# Mutating a nanobody against a Limosilactobacillus flavodoxin

The target was a flavodoxin from Limosilactobacillus, a member of a family of small electron-carrying proteins.

Target sequence: MNTLILYDTLYGHNFELGNFIHQTLLPSAIFLSFKEALQVKLDSINLLILCPCTYGEGQLTAPEEKFYNYLCQFSVPRLVYYIAGVGDKNFGPAKFANAVNTFDHQLRQHGASPLASSLKIDYEDLPAAQQTVTDEITNFLRKGRDSNH

Starting nanobody (126 residues, numbered sequentially along the chain): QVQLQESGGGLVAAGGSLRLSCAASGNIFNIIIVGWYRQAPGKERELVASIISDGRTAYADSVKGRFTISRDNAKNTVYLAMASLKPEDTAVYYCAAADKNIRYGSPSKPKGYNYWGQGTQVTVSS

In silico complex, binder last:
Amino acid sequence: MNTLILYDTLYGHNFELGNFIHQTLLPSAIFLSFKEALQVKLDSINLLILCPCTYGEGQLTAPEEKFYNYLCQFSVPRLVYYIAGVGDKNFGPAKFANAVNTFDHQLRQHGASPLASSLKIDYEDLPAAQQTVTDEITNFLRKGRDSNH
Amino acid sequence: QVQLQESGGGLVAAGGSLRLSCAASGNIFNIIIVGWYRQAPGKERELVASIISDGRTAYADSVKGRFTISRDNAKNTVYLAMASLKPEDTAVYYCAAADKNIRYGSPSKPKGYNYWGQGTQVTVSS
């Protein structure tokens, strides 16, 4: 399983989440910022984990936008993905962690399959959200083993 | 450390315009966000606008379309251009910044900023 974990962060929350996933759940994964993501050939990746940052009016950051535009070049019918992004509920429901929605929509349009529903996390709820993320990823990995026997 | 100095406040008639300036000095290399907050009498400080290091901006709904935040990197200054001012915009306006050392915070909350200016009064007469 060739796994790529990407994060972008302003206050460190999405780095903390991505690092937790990497160190605790997927230690053999490649863990990079969105700024570094174009260094990796996406067609070599089987599982893509995104911890995106949302800013402003529900916008992608500049590095995230570059990766978004890169993804537009590909059909990815064998890619499995999971998106868990930390944001701030005080910006209101239309803007809260909207980068999660943006990437989820794009990956589905290009043929990828989610391992679970994408997760929008308020920055104050990050510790509890780590358990949800653990359950979803662990369940996916267990199902993969059961299917191969 | 970082020092922030606001200027450009004053008295203006409703419908008028002002431009606030926030000059930053000190160790400014690590600044990740600059925001403008305001506090009206008897109210909590509220975020008005913010700008991050890649140039992206955010606005409170109450000022969207009327206020513009911008940055001049050569002068280490962030501006708030305020147009179509209303009496409800009357407040003390504060410049705030956070650097890479900030832990646990968000742009929408004062605790997400570790440097603050002294404030500049804006008064919009009816």

The site consisted mostly of target loops, with an aromatic surface at Y11, Y55 and F91 and charged residues such as E57, D88 and K95 around it. The nanobody's three binding loops all took part: CDR1 touched target L10 and Y55, CDR2 lay along the stretch from Y55 to A62, and CDR3 reached Y11, H13, D88, F91 and Y123.

All structures and binding outcomes here were computed, and none was measured. Each candidate was built from, and compared with, the best design so far, called the reference. Mutations always refer to the nanobody.

## K111R + G112K

The computed result for K111R + G112K was much weaker binding. In CDR3, K111 had only grazed target Y123, while the G112 backbone had hydrogen-bonded to target Y11. The candidate had no reliable pose. Glycine allows tight spacing and backbone angles that lysine does not, a possible cause, although the mutations were not separated.

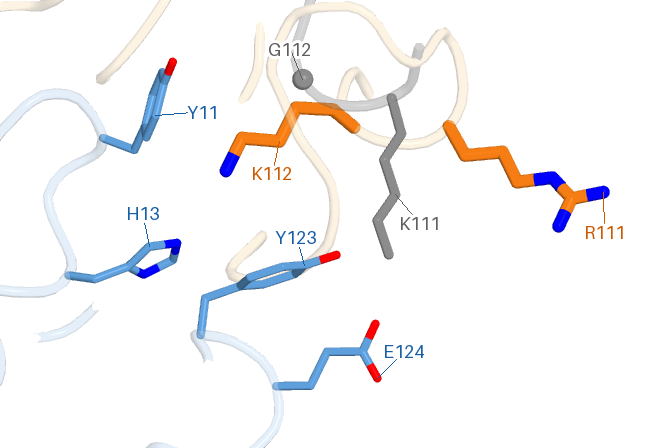
K111R + G112K near target Y11, H13 and Y123, with old side chains gray, new ones orange and target residues blue. Each close-up shows one of several predicted models, with close polar atoms joined by dashes; the text counts only contacts that most of the models share.

## D54M + R56Y

D54M + R56Y made predicted binding weaker. In CDR2, D54 had hydrogen-bonded to the backbone of target A62. R56 had rested against target Y55, L60 and T61, bonded to the L60 backbone and formed a salt bridge with E65. Both replacements removed a charge, which may have disrupted this polar network, but no dependable pose emerged to show it.

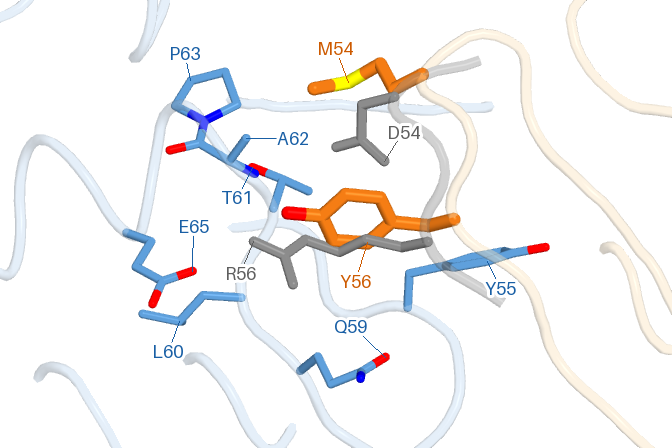
D54M + R56Y beside target Y55, L60, T61, A62 and E65.

## P107I + G112N

Swapped into the reference, P107I + G112N severely impaired modelled binding. The ring of CDR3 P107 had nestled among target Y11, Y55 and F91, and G112 had made its backbone bond to Y11. The candidate could not be placed with confidence. Proline and glycine both shape a backbone in unusual ways, so either loss might have distorted the loop.

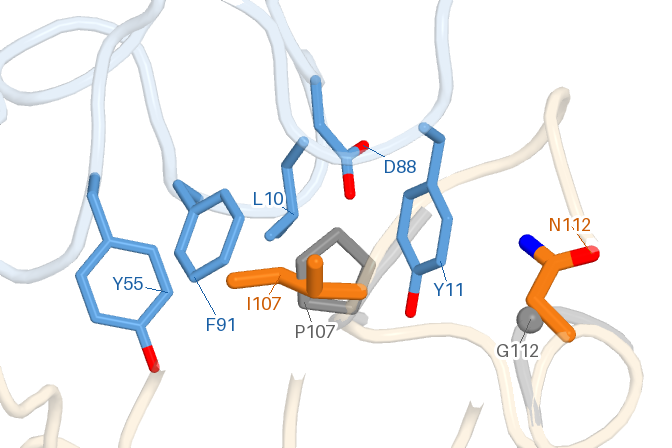
P107I + G112N near target Y11, Y55 and F91.

## R56F + S106F

When R56F + S106F was introduced, the prediction showed far looser binding, and the pose was uncertain. CDR3 S106 had hydrogen-bonded to target D88 and lain against Y123. Phenylalanine could supply neither that bond nor the salt bridge from R56 to target E65, so either mutation could have been costly.

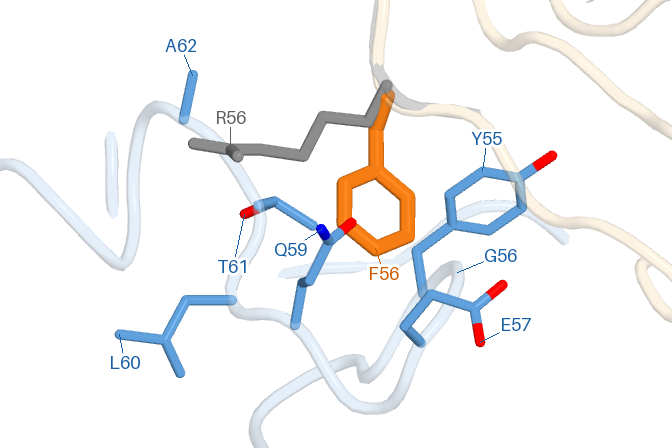
R56F overlaid on the reference pose, near target Y55, Q59, L60 and T61.

## P107R

Incorporating P107R sharply reduced predicted affinity and left no trustworthy pose. Here the cost belonged to a single mutation. A compact, nonpolar ring among target Y11, Y55 and F91 became a long, charged chain, suggesting that this spot needed proline's fit, its rigidity or both.

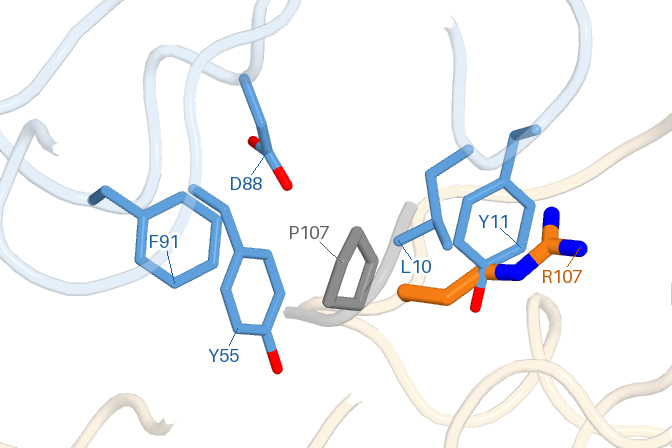
P107R overlaid on the reference pose, among target Y11, Y55 and F91.

## R56I + K109Y

For R56I + K109Y, the calculation gave much weaker binding. Isoleucine lacked the groups that had linked R56 to target L60 and E65, while CDR3 K109 had only brushed target N90 and Y123. With the pose unresolved, the contacts could not show which mutation was responsible.

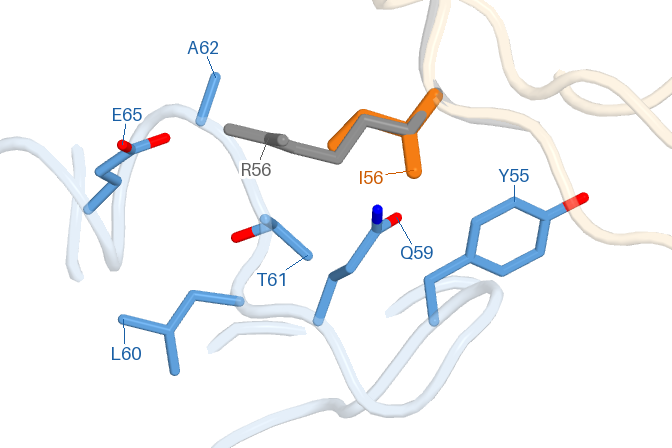
R56I overlaid on the reference pose, near target Y55, L60 and E65.

## R56L + Y104G

R56L + Y104G made predicted binding stronger, and the candidate became the reference. L56 lay against target Y55 and Q59, giving up arginine's bonds to L60 and E65. In CDR3, Y104 had leaned on target H13, whereas G104 only skimmed Y11 and H13. Framework D61 also lost its salt bridge to target K95.

Those salt bridges were evidently dispensable, perhaps because exposed charges are already well served by water. Leucine may have suited the Y55 ring, or glycine may have relaxed CDR3, but neither was tested alone.

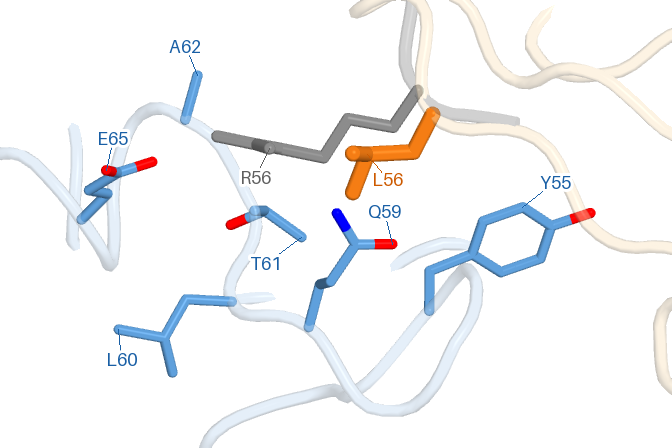
R56L beside target Y55, Q59, L60 and E65.

## A58S

Placed in the new reference, A58S boosted modelled binding and was carried forward. Like alanine, CDR2 S58 sat against target Y55 and G56, and framework L47 now reached target F91. Serine added a hydroxyl with little bulk, but no new hydrogen bond appeared, so a small adjustment in fit was a plausible explanation.

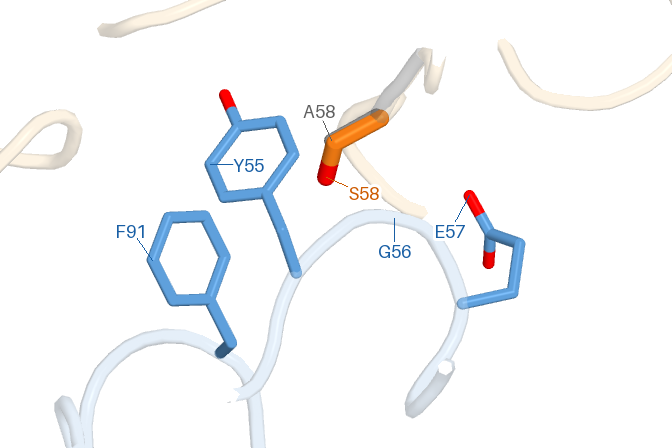
A58S near target Y55, G56, E57 and F91.

## I33Y + K109L

With I33Y + K109L introduced, predicted binding was far looser. CDR1 I33 had fitted against target Y11 and Y55, while K109 had remained at the edge, near N90 and Y123. No convincing pose was found. A tyrosine might have crowded the target's rings, though K109L could also have contributed.

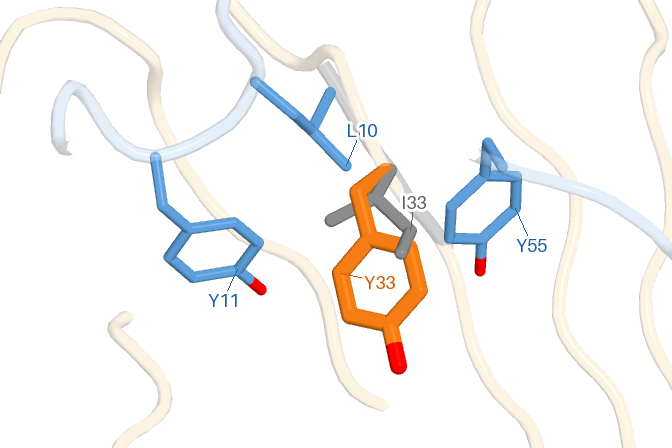
I33Y overlaid on the reference pose, near target L10, Y11 and Y55.

## D54E

Incorporating D54E greatly reduced predicted affinity. D54 had touched target A62 and bonded to its backbone. With this side chain one carbon longer, the nanobody adopted a different pose, in which E54 lay against target F15 and near the like charge of E16, a probable source of repulsion. Keeping the charge was not enough to keep the pose.

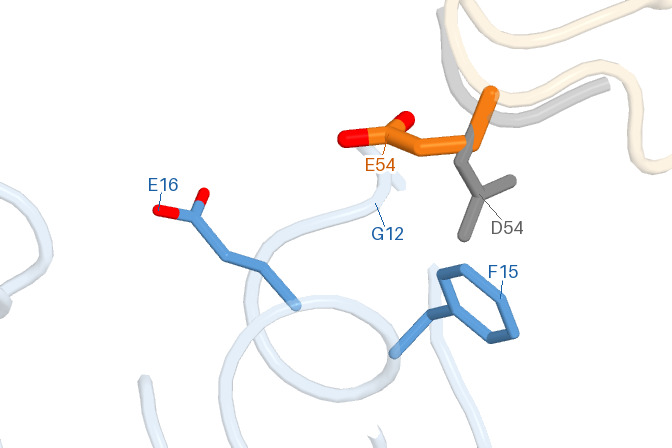
D54E near target G12, F15 and E16, with the reference nanobody overlaid on the candidate's pose.

## S50L + D54E

The computed result for S50L + D54E was tighter binding, and both mutations entered the reference. In CDR2, S50 had hydrogen-bonded to target Y55, whereas L50 made nonpolar contact with F91. E54 kept the bond to the target A62 backbone and touched both T61 and A62. S58 gained a hydrogen bond to target K95, while I33, S58 and P107 lost contact with Y55.

Since D54E alone had fared badly, S50L made the difference between these two candidates. Leucine against F91 may have held the nanobody where the longer glutamate could fit. Whether E54 added anything itself remained unknown.

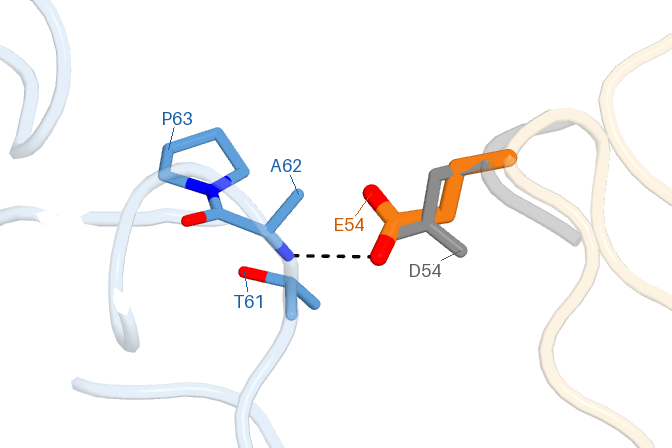
D54E beside target T61, A62 and P63.

## G112M

G112M made predicted binding much weaker, with no credible pose. G112 had bonded to target Y11 through its backbone. Methionine has the same backbone atoms, so its bulk or narrower range of backbone angles probably caused the loss, consistent with the earlier lysine and asparagine candidates.

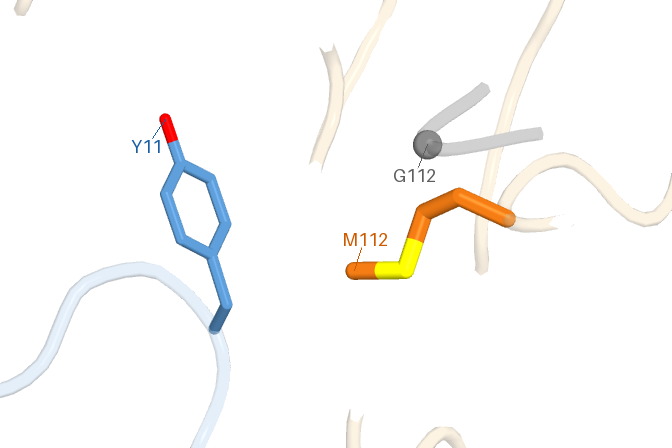
G112M beside target Y11.

## L56F + S58A

Swapped into the reference, L56F + S58A badly impaired modelled binding. F56 still touched target Y55 and Q59. A58 lay against target G56 and E57 but lacked serine's hydrogen bonds to the G56 backbone and K95.

Elsewhere, E54 gained a bond to target Y55 and G104 a backbone bond to Y11, but I33, L47 and I52 lost their respective contacts with target Y11, F91 and L10. The new bonds apparently did not make up for the lost hydroxyl and nonpolar contacts.

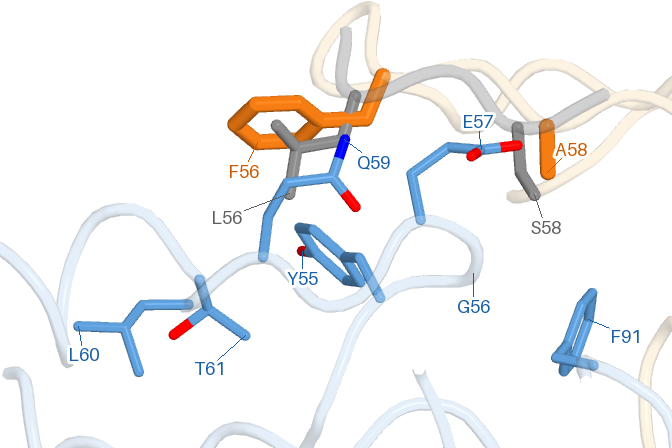
L56F + S58A near target Y55, G56, E57 and Q59.

## I52M + G112E

Introducing I52M + G112E gave far looser predicted binding and an unreliable pose. CDR2 I52 had bridged target L10 and Y55, and G112 had bonded to Y11. Because replacing G112 alone had already been costly, this candidate said little about methionine at position 52.

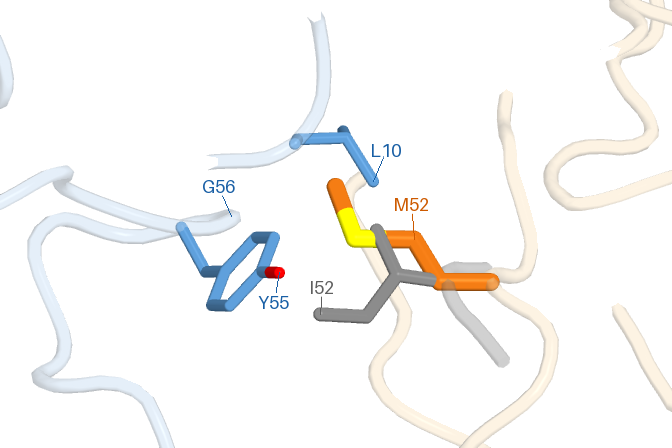
I52M near target L10, Y55 and G56.

## T57K

Incorporating T57K left predicted affinity about the same, and the mutation was not kept. Threonine and lysine at this CDR2 position both made only glancing contact with target G56, E57 and Q59. The added positive charge formed no salt bridge with E57, perhaps because it faced solvent.

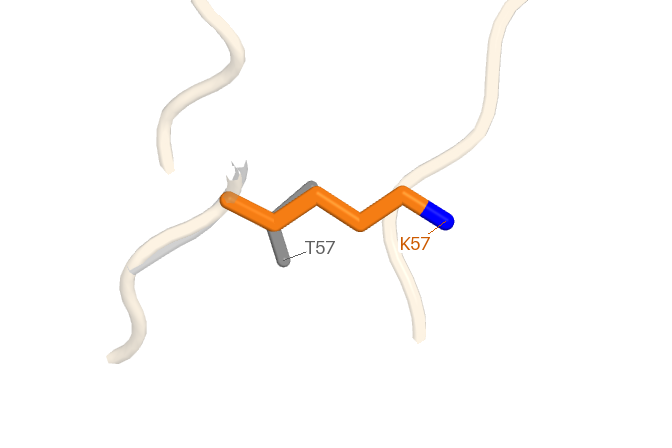
T57K, with no target residue close enough to be drawn.

## S106T + K109R

For S106T + K109R, computed binding was much weaker. T106 kept serine's bond to target D88 and its contact with Y123, and R109 gained a hydrogen bond to target N90. However, I33, I52 and E54 lost their respective contacts with target Y11, L10 and T61. The extra bulk in CDR3 may have shifted the nanobody enough to loosen the other loops.

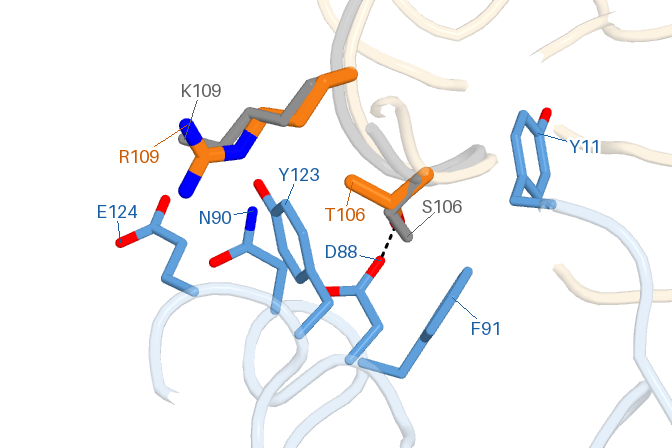
S106T + K109R near target D88, N90 and Y123.

## T57V + I102F

T57V + I102F made predicted binding much weaker, and no pose could be trusted. T57 had been peripheral, whereas CDR3 I102 had pressed against target Y11. The earlier tolerance of lysine at position 57 made the larger ring at 102 the likelier cause, but this remained an inference.

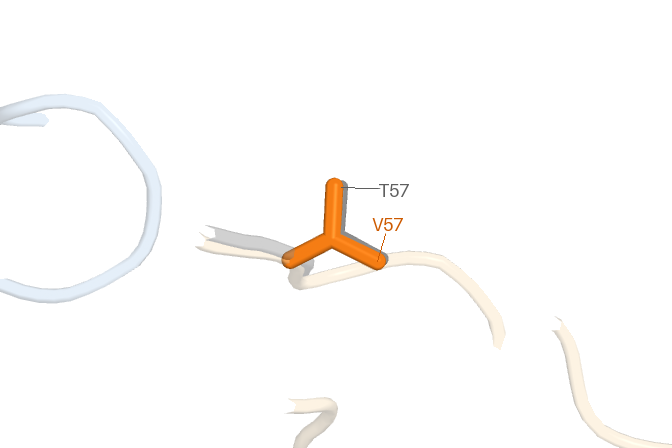
T57V overlaid on the reference pose, with no target residue close enough to be drawn.

## I32R + S58H

Added to the reference, I32R + S58H strongly impaired modelled binding. In CDR1, R32 touched target L10 as isoleucine had. H58 met target F91 but lost serine's bonds to G56 and K95. L47 lost contact with F91, and nanobody Y59 lost its backbone bond to K95, suggesting that histidine crowded this area. I33 gained contact with target L10 and G104 a backbone bond to Y11, apparently without compensating.

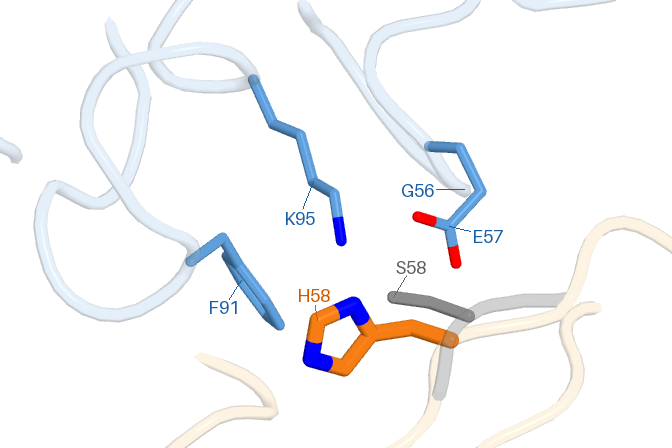
S58H near target G56, E57, F91 and K95.

## The resulting design and what the predictions favored

The best design carried S50L + D54E + R56L + A58S + Y104G. It was predicted to bind far better than the starting nanobody, with a confidently modelled interface.

Final sequence: QVQLQESGGGLVAAGGSLRLSCAASGNIFNIIIVGWYRQAPGKERELVALIISEGLTSYADSVKGRFTISRDNAKNTVYLAMASLKPEDTAVYYCAAADKNIRGGSPSKPKGYNYWGQGTQVTVSS

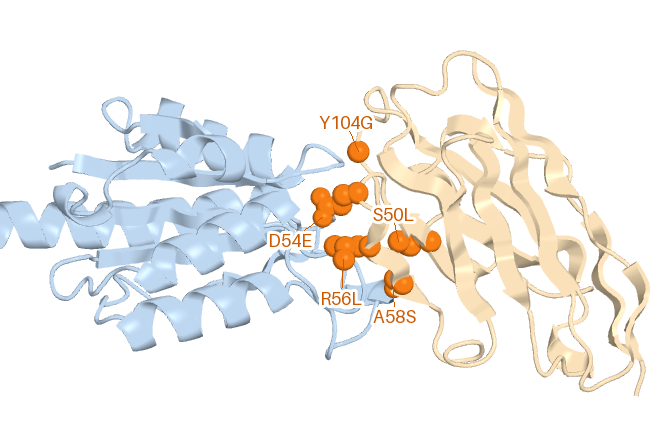
The final complex, with the target pale blue, the nanobody pale orange and the mutated side chains as orange spheres.

The predictions favored aliphatic side chains against the target's nonpolar surface. Nanobody I32 and I52 covered L10, I33 and I102 met Y11, I52 and L56 met Y55, and L47 and L50 met F91. P107 touched both Y11 and F91.

Around that surface, they favored small residues that could hydrogen-bond. Nanobody S58 bonded to target G56 and K95, S106 and S108 to D88, and the backbones of G105 and G112 to H13 and Y11. An acidic residue at position 54 reached the target A62 backbone, with glutamate favored only alongside L50.

The clearest changes to avoid were replacing P107 or G112 and introducing D54E alone. Larger side chains at positions 33, 58, 102 and 106, aromatic rings at 56 and substitutions at 109 also scored poorly, though only in paired mutations. Overall, the predictions favored close fit across all three loops over any single added hydrogen bond or salt bridge.